The binder covers a patch on a Hyphomicrobiales phage baseplate protein where an arginine-rich helix, a strand and nearby loops present a mix of positive charges and hydrophobic side chains. The structures and binding effects described here are inferred by computation, not observed.

Target: MLDPVATRLRRQMRHVERLNRRVSLADVPGKVIAGSQDMEARTLRLDIGRSADGRVIKSPKVNWQQPGAGTFMMHAKPKDGEQMRLRSPSGTVGTASLADWSTFDDDNAPPSKDGEAAVIAFGGKASITFRDGSLKLAVGGASIELTEDKIEQAAEAIALAGSALTHNEKNIGSTHTHGGVARGGARTDPPG

Starting binder, 63 residues: MKVYAEVDEENNLVLIFLDDGEDVYFYSVFKEDVLQNLPEGYQPYVLIELSKSASEETIRLVQ

The binder's third strand pairs with the target backbone at Lys58 and Val93. Each step makes substitutions in the parent, the best binder so far, and is compared with it.

Problem: Binder Ser55, in the second helix, has no steady target contact. Does predicted binding drop with S55E?

Solution: No, it stays level, and the parent stands. Glu55 finds no partner either, though the pose shifts and binder Phe26 picks up target Ile57.

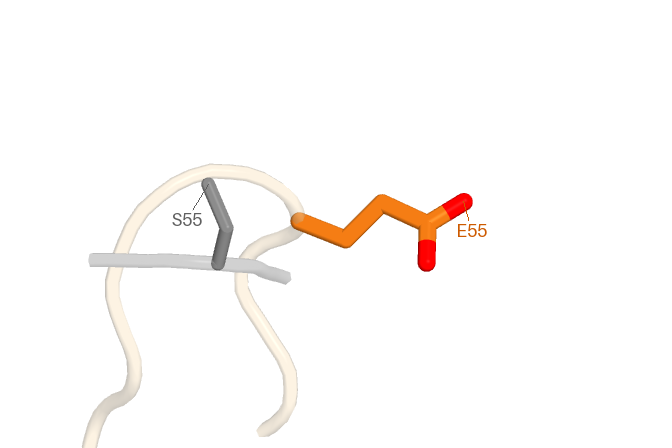
S55E, with the old binder overlaid on the new pose; close-ups show old side chains gray, new ones orange and target residues blue, though none is near enough here. Only one of the repeated predictions is pictured each time, with dashes for its possible hydrogen bonds; the text counts only contacts that most of the models share.

Problem: Binder Tyr25, on the third strand, rests against target Arg45 and Lys58. Is Y25L expected to enhance or reduce affinity?

Solution: Expected to reduce it, with no reliable pose. An aromatic face probably suits these long, positive side chains better than leucine does.

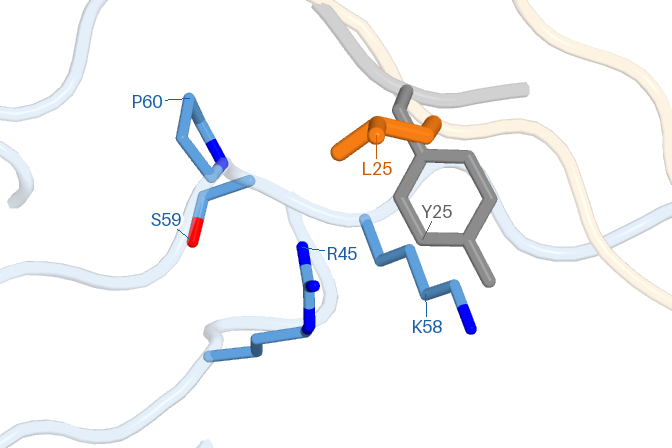
Y25L beside target Arg45, Lys58 and Pro60.

Problem: Binder Glu6 forms a salt bridge with target Arg21, Glu10 hydrogen-bonds to target His15, and Asp23 pairs with target Lys58. Would E6Q/E10M/D23L change predicted binding?

Solution: Yes, it is far weaker, and the binder cannot be placed confidently. Stripping acids that face a basic surface may be costly, but no single substitution can be blamed.

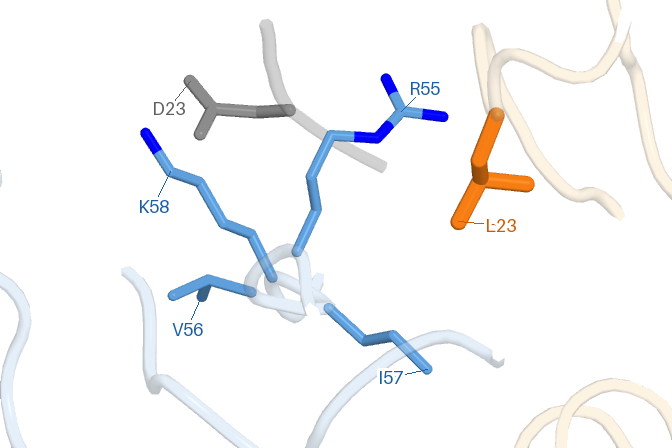
D23L, overlaid on the earlier pose, near target Arg55 and Lys58.

Problem: Binder Phe26, mid-way along the third strand, nestles against target Leu25, Ile48 and Val93 while its backbone bonds to Lys58. Does F26H improve, impair or maintain modelled binding?

Solution: It likely impairs it, leaving the pose uncertain. Histidine keeps a ring, but a smaller, polar one that presumably suits this greasy pocket poorly.

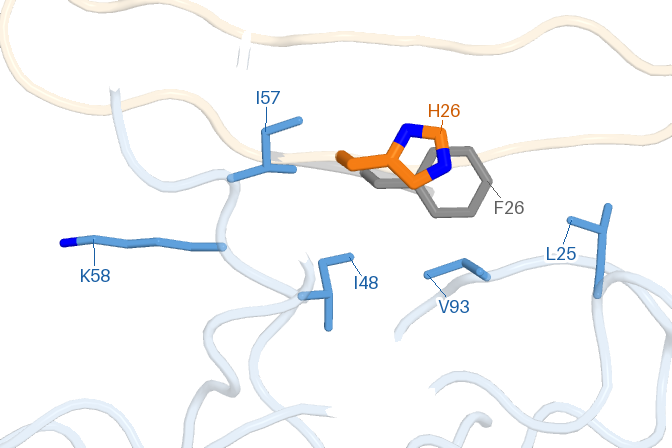
F26H among target Leu25, Ile48 and Val93.

Problem: Binder Asp23, in the loop before the third strand, lies against target Lys58 and forms a salt bridge with it. Does D23N make a better or worse predicted binder?

Solution: A better one, and it becomes the parent. Asn23 keeps the packing and hydrogen-bonds to Lys58. A neutral polar partner seems sufficient, though the contacts do not explain why it beats a charged one.

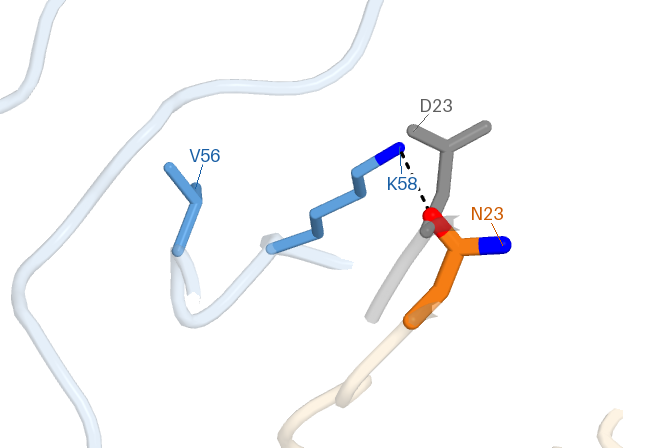
D23N near target Val56 and Lys58.

Problem: Binder Glu22 grazes target Arg55, Phe26 fills its pocket, and Tyr27 lies on target Pro60 and Gly94. Does predicted binding fall after E22D/F26Y/Y27R?

Solution: Yes, steeply, and no convincing pose emerges. A hydroxyl in the pocket or another positive charge near this basic surface could hurt, but the effects cannot be separated.

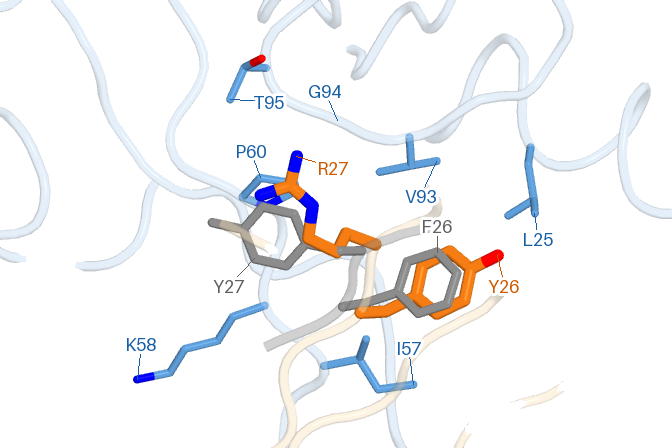
F26Y/Y27R with target Leu25, Pro60, Val93 and Gly94.

Problem: Binder Phe26 touches target Leu25, Ile48 and Val93. Should we expect F26D to raise or lower affinity?

Solution: Expect it to be much lower, with no dependable pose. Despite the target's many positive charges, this spot is nonpolar, and burying a carboxylate here is probably expensive.

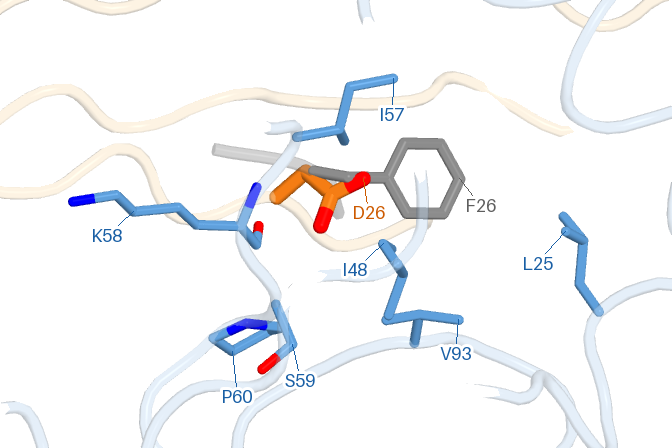
F26D, overlaid on the earlier pose, among target Leu25, Ile48 and Val93.

Problem: Binder Tyr25 leans on target Arg45 and Lys58, Phe26 occupies the pocket, and the binder's own Ile48, in a loop, makes no steady contact. Would Y25D/F26L/I48L bind any differently?

Solution: Yes, far more weakly in the prediction, which settles on no clear pose. Losing neighbouring aromatic rings together is a plausible cause, though the individual costs are unknown.

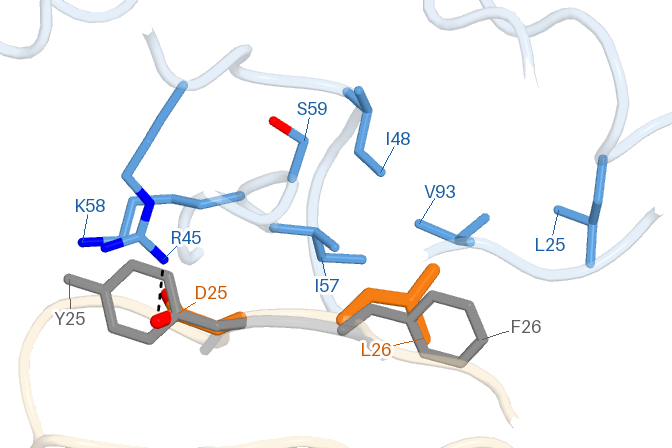
Y25D/F26L near target Leu25, Arg45, Ile48 and Lys58.

Problem: Binder Phe26 meets the hydrophobic pocket with its ring and target Lys58 with its backbone. What is the estimated effect of F26S?

Solution: It likely impairs binding severely, and the pose is unresolved. Serine could offer the same backbone bonds, which suggests that strand pairing needs side-chain packing to support it.

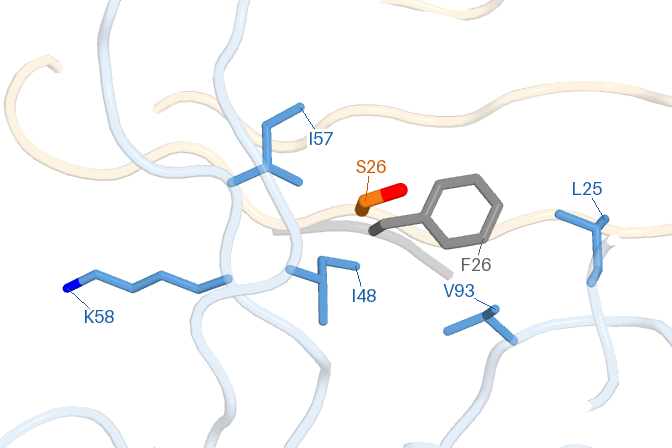
F26S with target Leu25, Ile48, Lys58 and Val93.

Problem: Binder Phe26 spans target Leu25, Ile48 and Val93. Is the binder predicted to be better or worse with F26M?

Solution: Worse. In a shifted pose, Met26 keeps target Ile48, Val93 and the backbone bond to Lys58, but loses Leu25. Hydrophobicity seems to do part of the job, with phenylalanine's broad ring filling the site more completely.

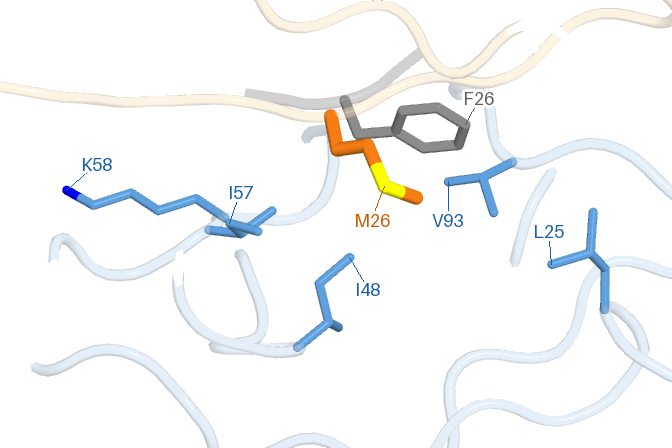
F26M among target Leu25, Ile48 and Val93.

Problem: Binder Phe17, on the second strand, has no steady contact, Tyr27 covers target Pro60 and Gly94, and Glu56 forms a salt bridge with target Arg45. Does F17R/Y27M/E56L lower predicted binding?

Solution: Yes, sharply, with no trustworthy pose. The lost ring on Pro60, the lost salt bridge or a disturbed binder fold could each contribute.

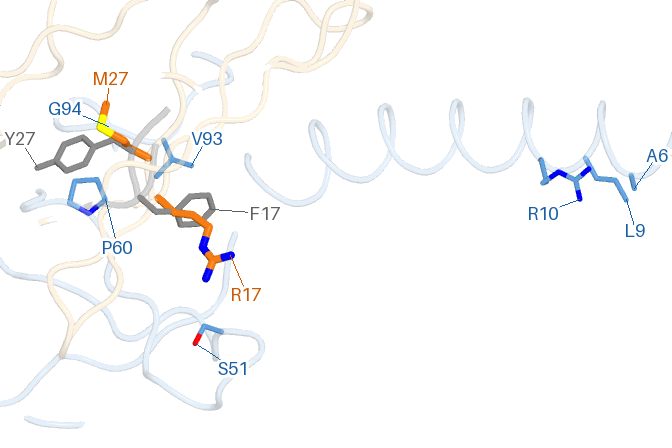
F17R/Y27M with target Arg10, Pro60 and Gly94 among the residues drawn.

Problem: Binder Asp8, on the first strand, has no lasting target contact. Is D8E expected to strengthen or weaken binding?

Solution: Expected to weaken it. Glu8 just brushes target Asn20, the pose shifts, and binder Tyr27 loses target Gly94. The longer acid may nudge the binder out of its better fit.

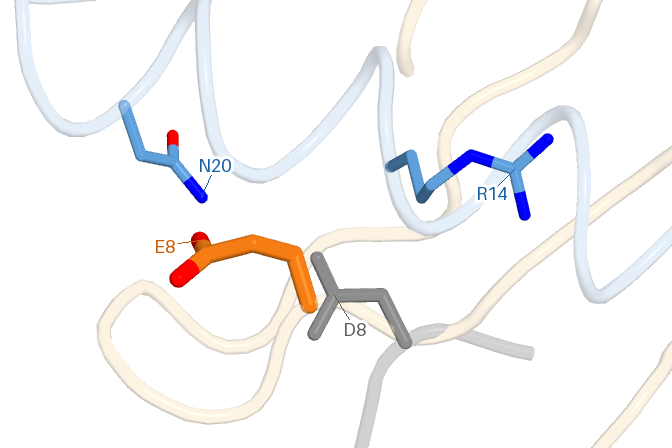
D8E near target Arg14 and Asn20.

Problem: Binder Tyr4 and Phe17, on the first and second strands, lack steady contacts, while Leu15 lightly touches target Leu25. Would Y4W/L15M/F17G alter modelled binding?

Solution: Yes, it is much weaker, and the placement is unreliable. Lost contacts explain little. Glycine in a strand may destabilize the binder's sheet, but that substitution is not tested alone.

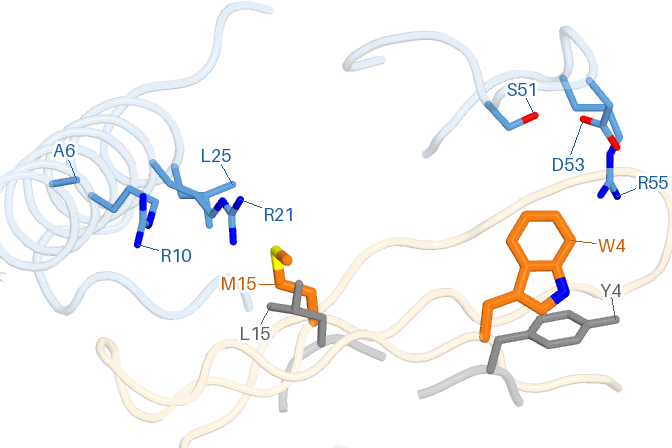
Y4W/L15M with target Arg10, Arg21, Leu25 and Arg55 among the residues drawn.

Problem: Binder Lys52, Thr58 and Val62 sit in the second helix, without steady target contacts. Is K52E/T58V/V62I likely to improve, impair or maintain binding?

Solution: It likely improves it, and all three carry forward. Ile62 skims target Thr95, and binder Phe26 gains target Ile57. A more negative binder or a better-packed helix might help, but the credit belongs to the set.

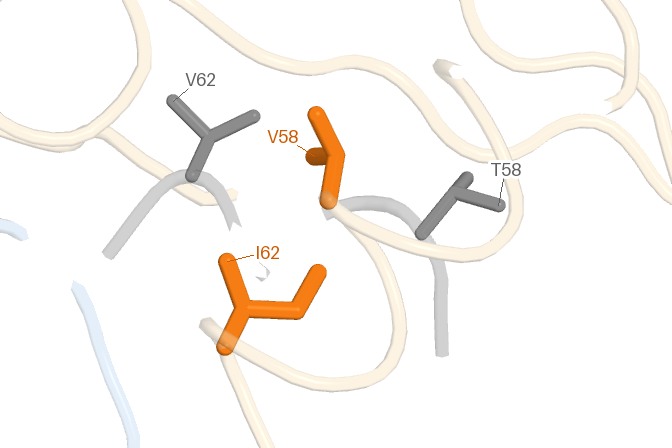
T58V/V62I, with the old binder overlaid on the new pose and no target residue close enough to draw.

Problem: Binder Leu61, in the same helix, has no steady target contact. Does L61Q give a better or worse predicted binder?

Solution: A better one, and the new parent. Gln61 makes no steady contact either, so the effect appears indirect. Binder Asn11 gains a backbone hydrogen bond to target Arg22, and Ser28 bonds to the backbone of target Gly91, while binder Phe30 loses its packing on Gly91.

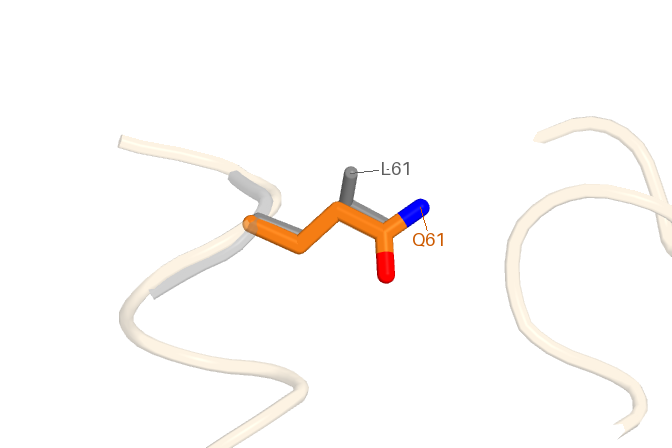
L61Q, with no target residue close enough to draw.

Problem: Binder Ile62 only grazes target Thr95. Does predicted binding decline with the reversion I62V?

Solution: No, it holds about level, so the parent keeps Ile62. Valine makes the same glancing contact, suggesting that the earlier gain owes little to isoleucine's extra carbon.

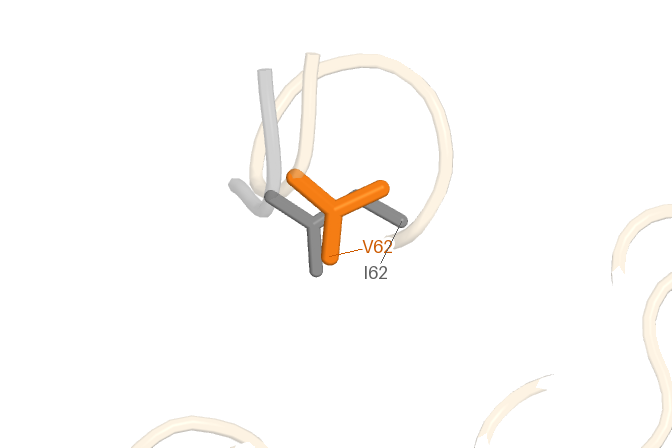
I62V, with no target residue near enough to show.

Problem: Binder Tyr25 lies against target Arg45 and Lys58. Is Y25R expected to enhance or reduce affinity?

Solution: Expected to reduce it greatly, with no credible pose. Like leucine, arginine gives up the ring, and it probably adds repulsion from both positive neighbours.

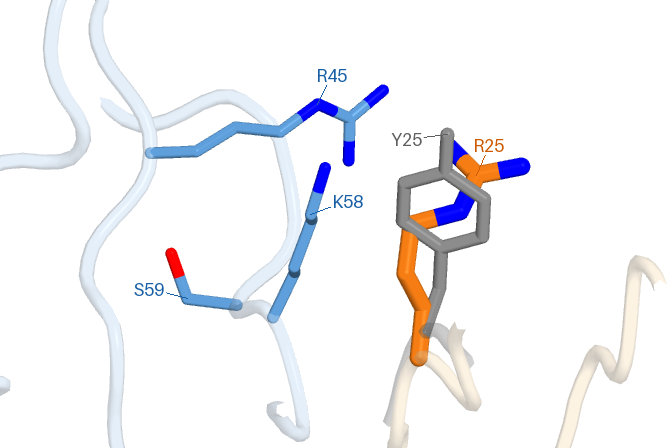
Y25R, overlaid on the earlier pose, beside target Arg45 and Lys58.

The best design carries D23N/K52E/T58V/L61Q/V62I. It is predicted to bind far better than the start, with a confidently modelled interface.

Final binder: MKVYAEVDEENNLVLIFLDDGENVYFYSVFKEDVLQNLPEGYQPYVLIELSESASEEVIRQIQ

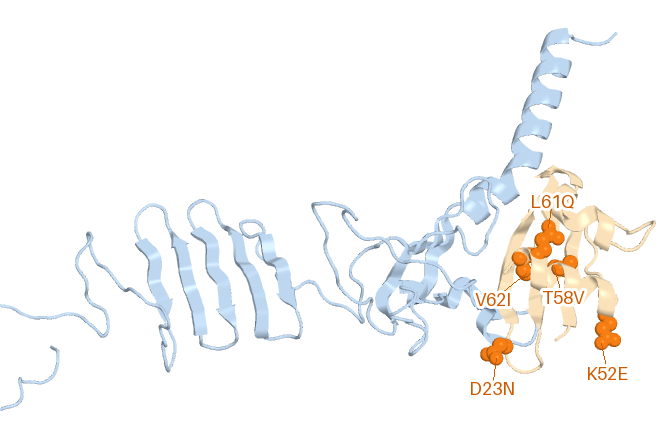
The final complex, with the target pale blue, the binder pale orange and side chains that differ from the start as orange spheres.

For this target, the predictions favor a binder strand that pairs with the backbone at Lys58 and Val93 and carries aromatic side chains. Binder Phe26 fits the target's Leu25, Ile48 and Val93 pocket better than any replacement tried, and Tyr25 suits target Arg45 and Lys58. Binder Tyr27 covers target Pro60, and Phe30 meets target Arg22 and Thr92, though neither is varied alone.

Around that core, the models favor polar partners: binder Asn23 for target Lys58, Ser28 for the backbone of target Gly91 and Val93, and Asn11 along the target helix. In the final model, binder Asp8, Glu10 and Asp19 pair with target Arg21, Arg18 and Arg55, respectively. The second helix offers room for indirect gains, as with Gln61. The predictions argue against small or polar residues at binder position 26, leucine or a positive charge at 25, and a longer acid at 8.